# Mutants of a Nanobody against a DUF6455 Domain-Containing Protein

The target is a DUF6455 domain-containing protein from Rhodobacterales.

Target sequence, numbered sequentially: MPIDFSVRPLGDPMHHFWLAQSMAKATGVDLVGAMQGGRIAQQDWADMITHCRGCAWAEGCAHWLDAQESGMADVPSDCVNAAVFTGLKT

Starting nanobody, also numbered sequentially: EVQLVESGGGLVQPGGSLRLSCAASDYFKWDYNPGWYRQAPGKGREFVAAIMQQFMNMYADSVKGRFTISRDNSKNTVYLQMNSLRAEDTAVYYCAAAVHNEFTAYYWGQGTQVTVSS

Co-folded model of the target and the binder:
């Protein structure tokens, strides 16, 4: 079986919906408020999910998120959307 | 436990429209991000659309601009409005809801057949 470790298929969209939503909860980012307030648009949300689907750290992200209990965490640098989440924190 | 029942499938000509409905046994909450997948004969499952909260949505590129996902929480129902239908949209359409306690668990409906044929 030929394996090319430099190419990764995109993750399941609904799984990555949950990862992104959970990252926001864990780090104290109010995604709904940001969208309703115009700080992110529908296209920005779709782009975040597409970017998250390509993340090589997705399994690690899920385990990290499973250990979090509140909105007190700093955004992990391994998150491919870290700049977006950090920018939405006040 | 969420049970999902799809309806609204059928036979339609190319260019036509259908609206699929997915009724849930429990109220959809933000912990249950509902969506639609489809499977054509001999092919794998393909993502179609998903919605978070009532307005944070995503579509597969193949349906963007033609399909619209929406939800009506008062009726515990998710809809997929399908316009400008093409032969390649022929598939069994499944309603799905992701359960985020384990990040990989989904509830699935039984499916509704959509056939686009002249």
């Amino acid at each position: 079986m030929p394996i090319d470790f430099s190419v990764r298929p995109l993750g399941d969209p609904m799984h990555h919906f949950w990862l992104a939503q959970s990252m926001a909860k864990a780090t104290g980012v109010d995604l709904v408020g940001a969208m309703q307030g115009g700080r992110i648009a529908q296209q920005d949300w779709a782009d975040m999910i597409t970017h998250c689907r390509g993340c090589a750290w997705a399994e690690g992200c899920a385990h990290w998120l499973d250990a979090q209990e509140s909105g007190m965490a700093d955004v992990p640098s391994d998150c491919v959307n870290a700049a977006v989440f950090t920018g939405l924190k006040t | 436990e969420v049970q999902l029942v799809e309806s609204g499938g059928g036979l339609v000509q190319p260019g036509g429209s259908l609206r699929l409905s997915c009724a849930a046994s429990d109220y959809f909450k933000w912990d249950y991000n509902p969506g639609w997948y489809r499977q054509a004969p001999g092919k794998g499952r393909e993502f179609v659309a998903a919605i978070m909260q009532q307005f944070m949505n995503m579509y597969a590129d193949s349906v963007k601009g033609r399909f619209t996902i929406s939800r009506d929480n008062s009726k515990n129902t998710v809809y997929l409005q399908m316009n400008s239908l093409r032969a390649e949209d022929t598939a069994v359409y499944y309603c799905a809801a992701a359960v985020h306690n384990e990040f990989t668990a989904y509830y699935w409906g039984q499916g509704t057949q959509v056939t686009v044929s002249s």

Every structure and every binding outcome below is a computer prediction, not a measurement.

## 1. M52N and A98Y

The reference here is the starting nanobody. This mutant replaces M52 in CDR2 with asparagine and A98 in CDR3 with tyrosine, and it comes out ahead in the prediction, becoming the new reference. M52 packed on target residues F17, Q21 and W45; N52 keeps F17 and hydrogen-bonds to Q21. A98 hardly met the target, whereas Y98 packs on M14, H15 and W18 and hydrogen-bonds to H15. The large aromatic side chain probably helps, but the whole pose also shifts, so the gain can't be divided between the edits.

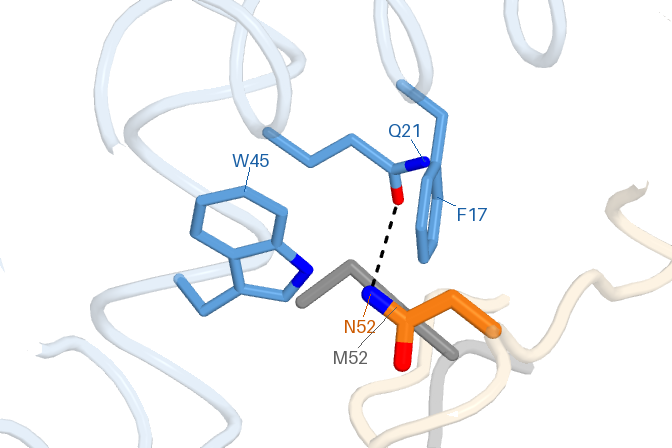
Close-up of M52N beside target residues F17, Q21 and W45, with the old side chain gray, the new one orange and the target blue. Throughout, dashed lines are the polar contacts of just the one model drawn; the text follows the consensus of the predictions, so the two can differ.

## 2. N52G and Y106R

N52 in CDR2 becomes glycine, and Y106 in CDR3 becomes arginine. The result is a predicted loss, so the reference stays. N52 had packed on F17 and hydrogen-bonded to Q21; G52 makes only slight contact with either. Y106 had hydrogen-bonded to D12 and packed on M14, while R106 holds no steady contact at all. Arginine's positive charge could in principle pair with the acidic D12, but the model shows no such pairing. Both positions lose their grip, and nothing here separates their effects.

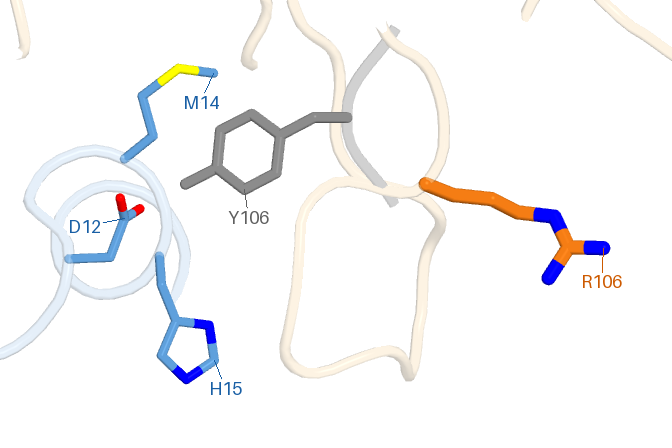
Close-up of Y106R with target residues D12, M14 and H15.

## 3. Y32R and N33K

Two neighbors in CDR1 change: Y32 to arginine and N33 to lysine. The mutant comes out behind the reference in the prediction and is dropped. Y32 had no steady contact with the target, and R32 only grazes W18. N33 had hydrogen-bonded to Q21; K33 gives that up and packs on W18 instead, while the binder's H100 loses its own packing on W18. One likely drawback is that neither new positive charge finds an acidic partner on the target.

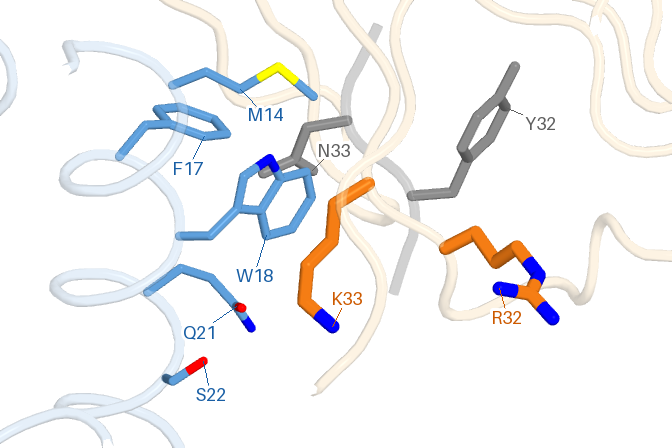
Close-up of N33K and Y32R with target residues M14, F17, W18, Q21 and S22.

## 4. N33I

This single edit puts isoleucine at position 33 in CDR1. It brings a predicted gain, and the mutant becomes the reference. N33 had one hydrogen bond, to Q21. I33 loses it but packs on F17, W18 and Q21, and neighboring D31 now hydrogen-bonds to W18 and, through its backbone, to Q21. A greasy side chain plausibly suits a spot lined by two aromatic residues better than a polar one does. Since nothing else changed, the gain belongs to this edit.

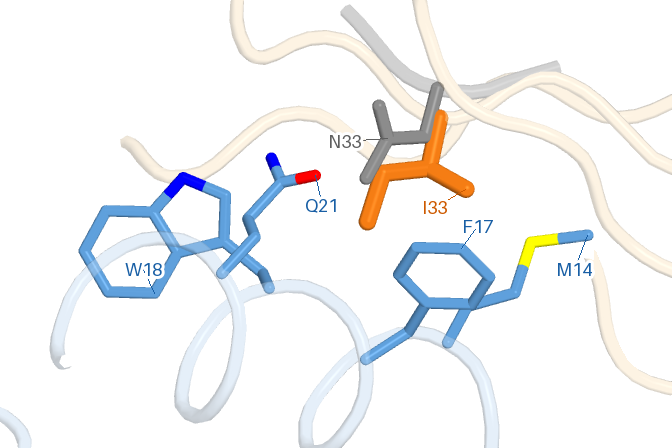
Close-up of N33I with target residues M14, F17, W18 and Q21.

## 5. D31E

D31 in CDR1 becomes glutamate, which has the same charge on a slightly longer side chain. The prediction barely moves, and the reference is kept. D31's hydrogen bond to W18 and backbone hydrogen bond to Q21 both go, leaving E31 with only light contact at W18. Binder residue W30 takes over the backbone bond to Q21 and packs on Q21 and S22. Elsewhere, Y37 loses its hydrogen bond to D12, and H100 loses its bond to D66. Gains and losses may roughly cancel.

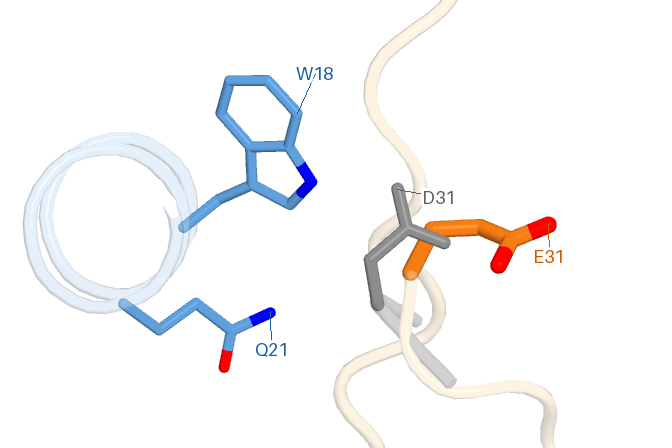
Close-up of D31E with target residues W18 and Q21.

## 6. N52L and Y106H

Leucine replaces N52 in CDR2, and histidine replaces Y106 in CDR3. This mutant falls far behind in the prediction, so the reference stands. L52 packs on F17, Q21 and W45, but leucine can't replace the side-chain hydrogen bond N52 made to Q21. Y106 had bonded to D12 and packed on M14; H106 meets both only weakly. D31 also loses its bonds to W18 and Q21. The wider packing at position 52 evidently doesn't make up for the rest, though the two edits can't be judged apart.

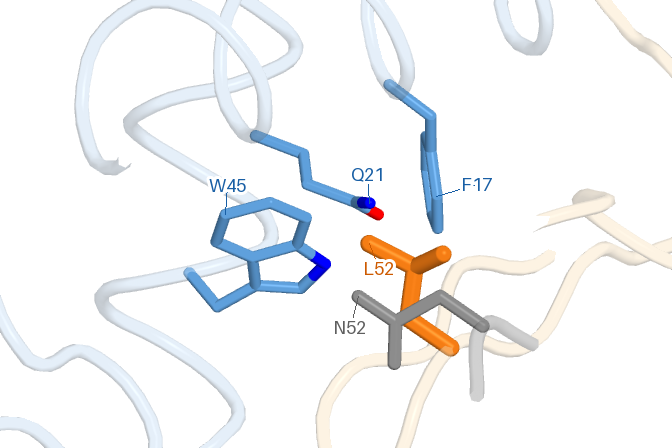
Close-up of N52L with target residues F17, Q21 and W45.

## 7. I33Y

Tyrosine replaces I33 in CDR1, with no other edit. The predicted loss is large, and the reference remains. On paper little changes at the site itself: Y33 packs on F17, W18 and Q21, just as I33 did. Around it, D31 loses its backbone hydrogen bond to Q21, and A50 loses its packing on M14. Those losses look small beside the size of the drop. Tyrosine is bulkier and more polar than isoleucine, which may count against it, but the contacts don't settle the matter.

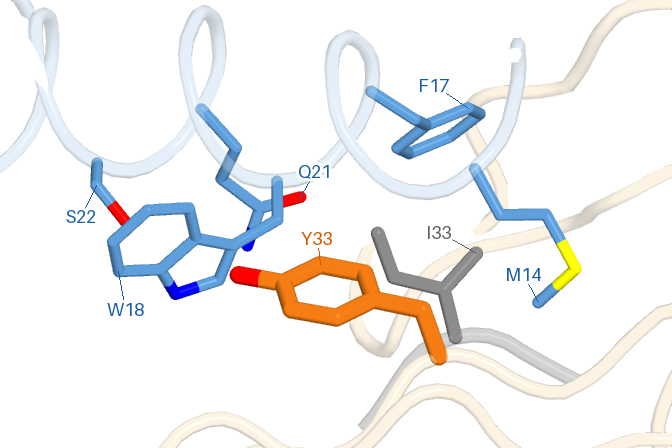
Close-up of I33Y with target residues M14, F17, W18, Q21 and S22.

## 8. A50Y and M56Y

Two CDR2 residues, A50 and M56, both become tyrosine. The mutant ends up far behind the reference in the prediction, despite having more contacts. A50 had packed on M14 and F17; Y50 adds P13. M56 had packed on L31, M35 and W45; Y56 keeps these, adds I40 and hydrogen-bonds to the backbone of L31. The contact list therefore doesn't explain the drop. Replacing a small alanine with a large ring may ask for more room than the interface offers, but that is only an inference.

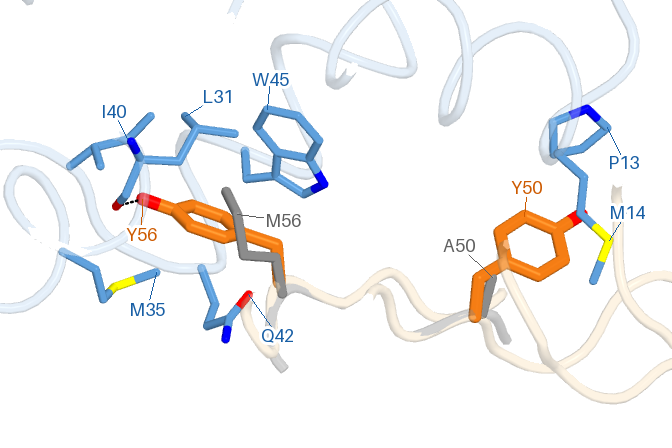
Close-up of M56Y and A50Y with target residues P13, M14, L31, M35, I40, Q42 and W45.

## 9. N57I and H100K

N57 in CDR2 becomes isoleucine, and H100 in CDR3 becomes lysine. The mutant is level with the reference in the prediction, and the reference is kept. N57 bonds to Q42 through its backbone, and I57 does the same. H100 packed on W18 and hydrogen-bonded to D66; K100 still packs on W18 and now forms a salt bridge with D66, as expected when a positive side chain meets an acidic one. That exchange brings no visible overall benefit.

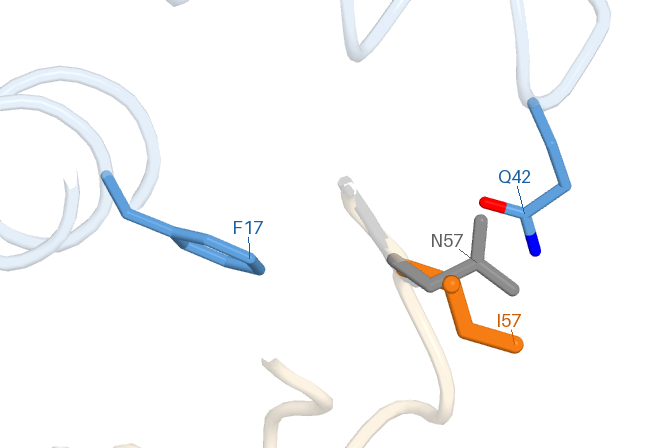
Close-up of N57I with target residues F17 and Q42.

## 10. I33W and M56V

Tryptophan takes position 33 in CDR1, and valine takes position 56 in CDR2. A large predicted loss follows, and the reference stays put. W33 packs on the same F17, W18 and Q21 as I33. V56 keeps W45 and picks up F17 but loses L31 and M35, plausibly because valine is shorter than methionine. The backbone hydrogen bonds from D31 to Q21 and from F55 to Q42 disappear too. How much each edit contributes is unknown.

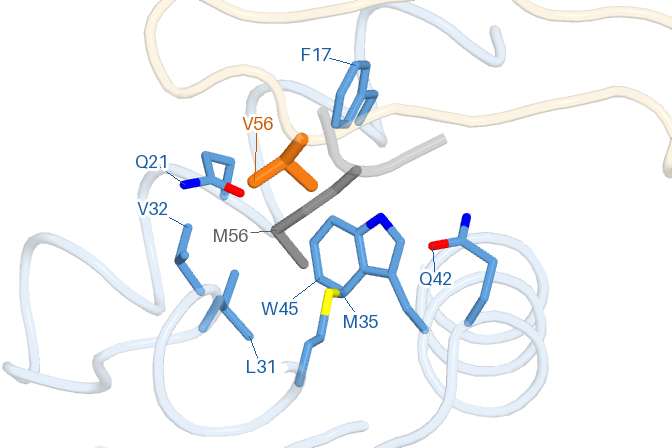
Close-up of M56V with target residues F17, Q21, L31, V32, M35, Q42 and W45.

## 11. N52V and F55M

Both edits fall in CDR2: N52 to valine and F55 to methionine. The prediction puts this mutant far behind, and the reference doesn't change. V52 still packs on F17 and Q21 but, being nonpolar, has no replacement for N52's hydrogen bond to Q21. F55 had bonded to Q42 through its backbone; M55 loses that and packs on M35 and Q36. D31 again drops its bonds to W18 and Q21. New packing on M14 by I33 and A96 doesn't rescue the result.

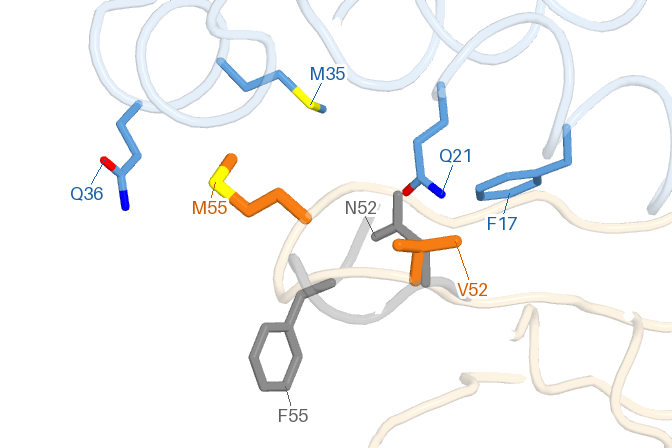
Close-up of N52V and F55M with target residues F17, Q21, M35 and Q36.

## 12. P34S and T104Y

P34 in CDR1 becomes serine, and T104 in CDR3 becomes tyrosine. The mutant comes out ahead in the prediction and is the new reference. Position 34 only brushes M14 before and after. T104 had no steady contact, whereas Y104 packs on H15, W18 and A62. D31 exchanges its bonds to W18 and Q21 for a salt bridge with K25, and I33 now reaches M14. The added aromatic surface is the likelier source of the gain, though neither edit was tried alone.

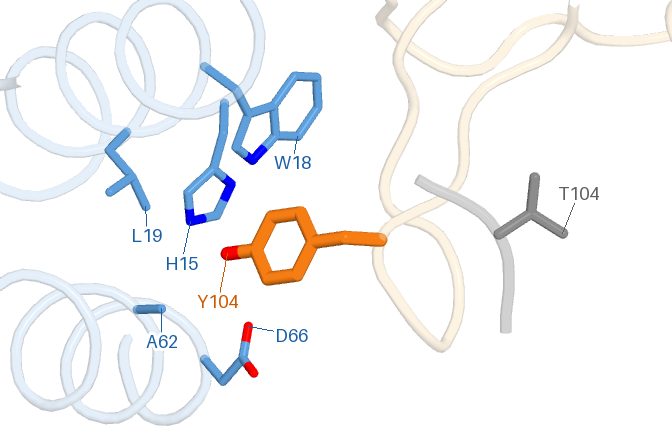
Close-up of T104Y with target residues H15, W18, L19, A62 and D66, the old binder laid onto the new pose.

## 13. G35I and Y98F

Isoleucine replaces G35 at the end of CDR1, and phenylalanine replaces Y98 in CDR3. The predicted loss is large; the reference holds. I35 packs on M14, which G35 hardly met. F98 keeps M14 and W18 but loses both the packing and the hydrogen bond to H15, consistent with phenylalanine lacking tyrosine's hydroxyl. Y37, a framework residue, also loses its hydrogen bond to D12 and its packing on M14. Which edit does more harm can't be told from this pair.

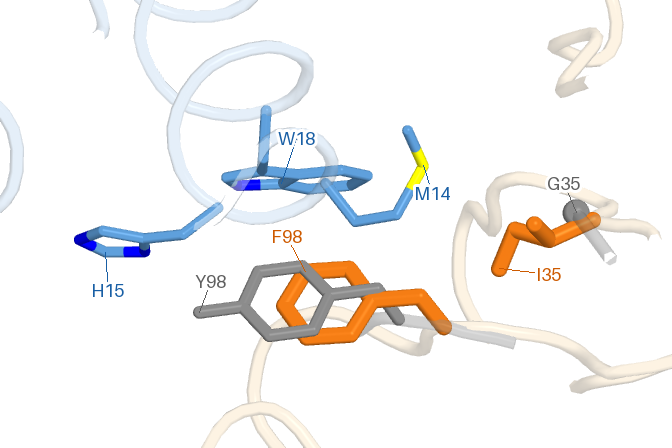
Close-up of Y98F and G35I with target residues M14, H15 and W18.

## 14. M56I and N57T

In CDR2, M56 becomes isoleucine and N57 becomes threonine. This mutant trails in the prediction, leaving the reference as it was. I56 packs on L31, M35 and W45 as M56 did, and adds F17 and V32. T57 retains the backbone hydrogen bond to Q42. The recorded losses lie beside the edits: F55's backbone bond to Q42 and M58's packing on A46. They may contribute, but the contacts give no clear reason for the result.

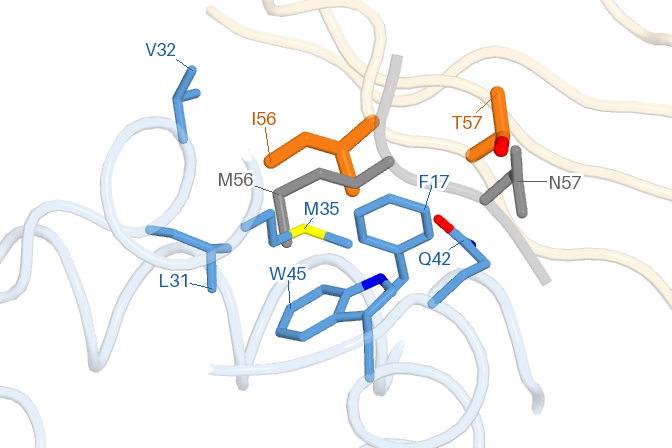
Close-up of M56I and N57T with target residues F17, L31, V32, M35, Q42 and W45.

## 15. S34L and M58L

Leucine goes in twice, for S34 in CDR1 and for M58 in CDR2. The prediction shows no real change, and the reference is retained. L34 only skims M14, as S34 did. L58 packs on F17, A46 and I49 exactly as M58 did, which fits the exchange of one greasy side chain for another. F55 loses its backbone bond to Q42 and Y104 its packing on H15, while D31 gains backbone bonds to W18 and Q21.

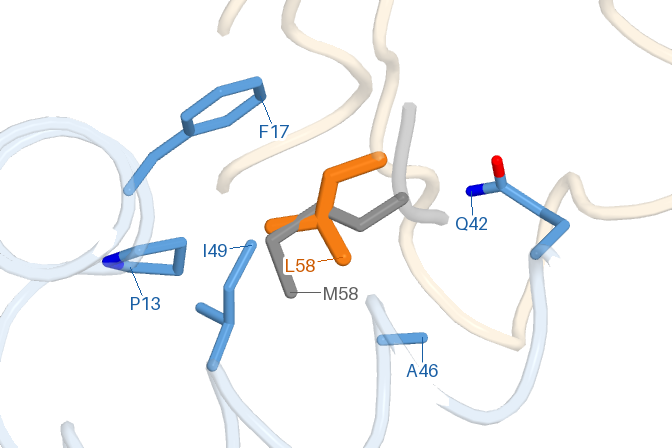
Close-up of M58L with target residues P13, F17, Q42, A46 and I49.

## 16. D31T and N57T

Threonine replaces both D31 in CDR1 and N57 in CDR2. The outcome is a predicted loss, and the reference carries on. D31 had packed on W18 and formed a salt bridge with K25. Uncharged threonine can't make that bridge, and T31 has only a backbone hydrogen bond to Q21. T57 keeps its backbone bond to Q42 and adds one from its side chain. The lost charge pairing is a reasonable suspect, but the edits came together.

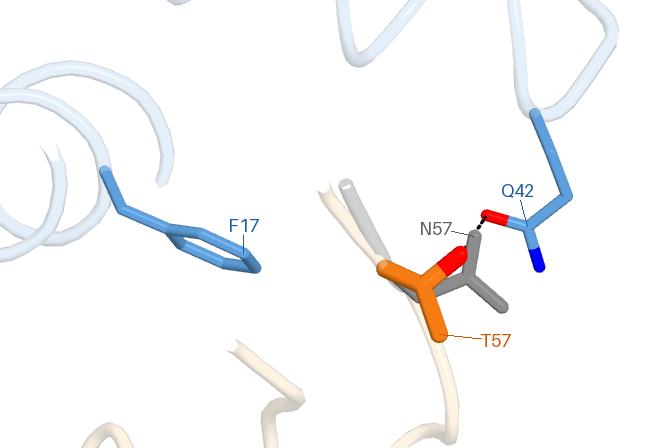
Close-up of N57T with target residues F17 and Q42.

## 17. I51F and Y98T

I51 in CDR2 becomes phenylalanine, and Y98 in CDR3 becomes threonine. The mutant comes out behind in the prediction and isn't adopted. Position 51 touches F17 only lightly in either form. Y98 had packed on M14, H15 and W18 and bonded to H15; T98, small and without a ring, just grazes M14. H100 also loses its packing on W18 and its bond to D66. Y106 gains a hydrogen bond to the backbone of H15, too little to offset the losses.

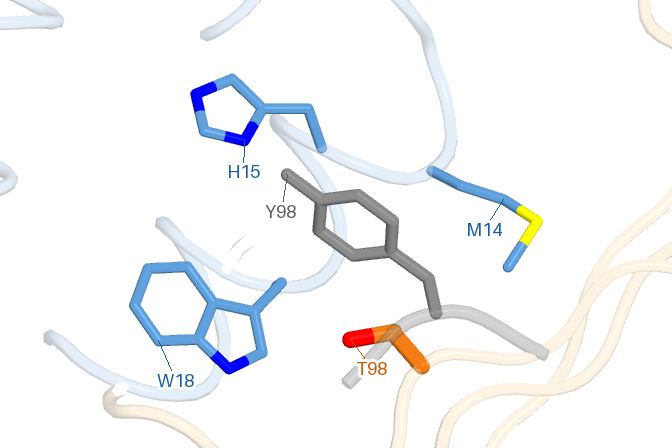
Close-up of Y98T with target residues M14, H15 and W18.

## 18. I33L and Y106P

I33 in CDR1 becomes leucine, and Y106 in CDR3 becomes proline. The mutant shows a predicted loss, and the reference remains. L33 still packs on M14, F17 and W18 but no longer on Q21. Y106 had bonded to D12 and packed on D12 and M14; P106 has no steady contact, and proline offers neither a ring like tyrosine's nor a hydroxyl. Y98 loses its hydrogen bond to H15 as well. The pair leaves leucine's own effect at position 33 open.

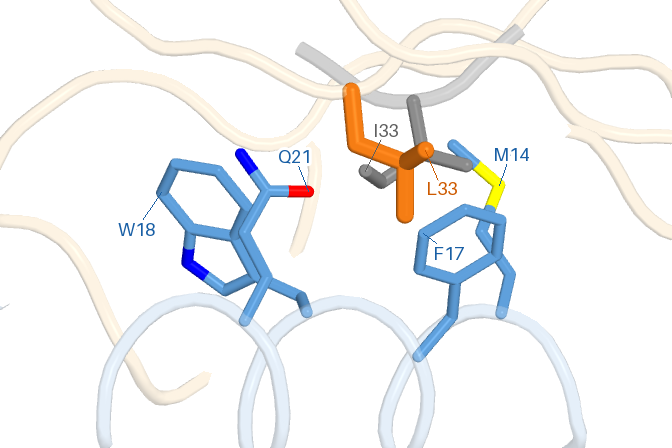
Close-up of I33L with target residues M14, F17, W18 and Q21.

## 19. G35I and M56H

Isoleucine replaces G35 in CDR1, and histidine replaces M56 in CDR2. The mutant lands far behind in the prediction, and the reference stands. In the reference, G35 sits lightly against M14, and M56 packs on L31, M35 and W45. For this mutant the model settles on no trustworthy arrangement, so there are no new contacts to interpret. Histidine is more polar than methionine and may suit that greasy patch poorly, but this can't be checked here.

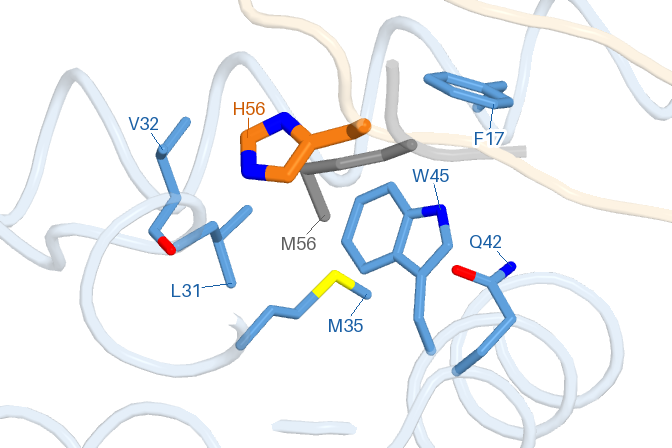
Close-up of M56H with target residues F17, L31, V32, M35, Q42 and W45.

## What this target wants from a binder

The overall best is the mutant from trial 12, which carries M52N, A98Y, N33I, P34S and T104Y and is predicted to be far better than the start.

Final sequence: EVQLVESGGGLVQPGGSLRLSCAASDYFKWDYISGWYRQAPGKGREFVAAINQQFMNMYADSVKGRFTISRDNSKNTVYLQMNSLRAEDTAVYYCAAYVHNEFYAYYWGQGTQVTVSS

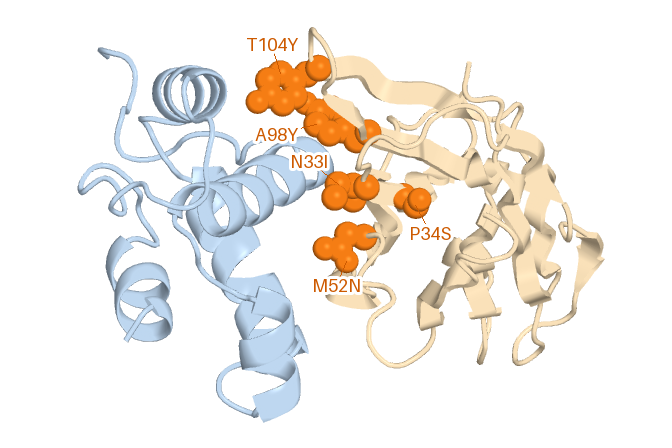
The whole final complex, with the target pale blue, the binder pale orange and the side chains that differ from the start as orange spheres.

The predictions favor a greasy, mid-sized side chain at binder position 33, against the target's F17 and W18. Isoleucine beats asparagine there and tyrosine does badly, both as single edits; lysine, tryptophan and leucine lost only in company.

In CDR3 they favor tyrosines at 98, 104 and 106, which together cover D12, M14, H15, W18 and A62. Replacements at 98 and 106 all lost, though always alongside another edit, and the gain with Y104 came with P34S. At 100, histidine and lysine both suit W18 and D66.

In CDR2, asparagine at 52 pairs with Q21, and methionine at 56 fills the patch around L31, M35 and W45. Every replacement of either one lost, but never alone. Position 58 accepts methionine or leucine. Position 57 works through its backbone, so its side chain may matter less, though both threonine mutants lost. An acidic residue at 31 seems useful near W18 and K25.

What to avoid is less certain: bulk at 50 or 35, and positive charge at 33 or 106. Each appeared only in losing pairs. Added contacts alone are also a poor guide, as the two tyrosines at 50 and 56 show.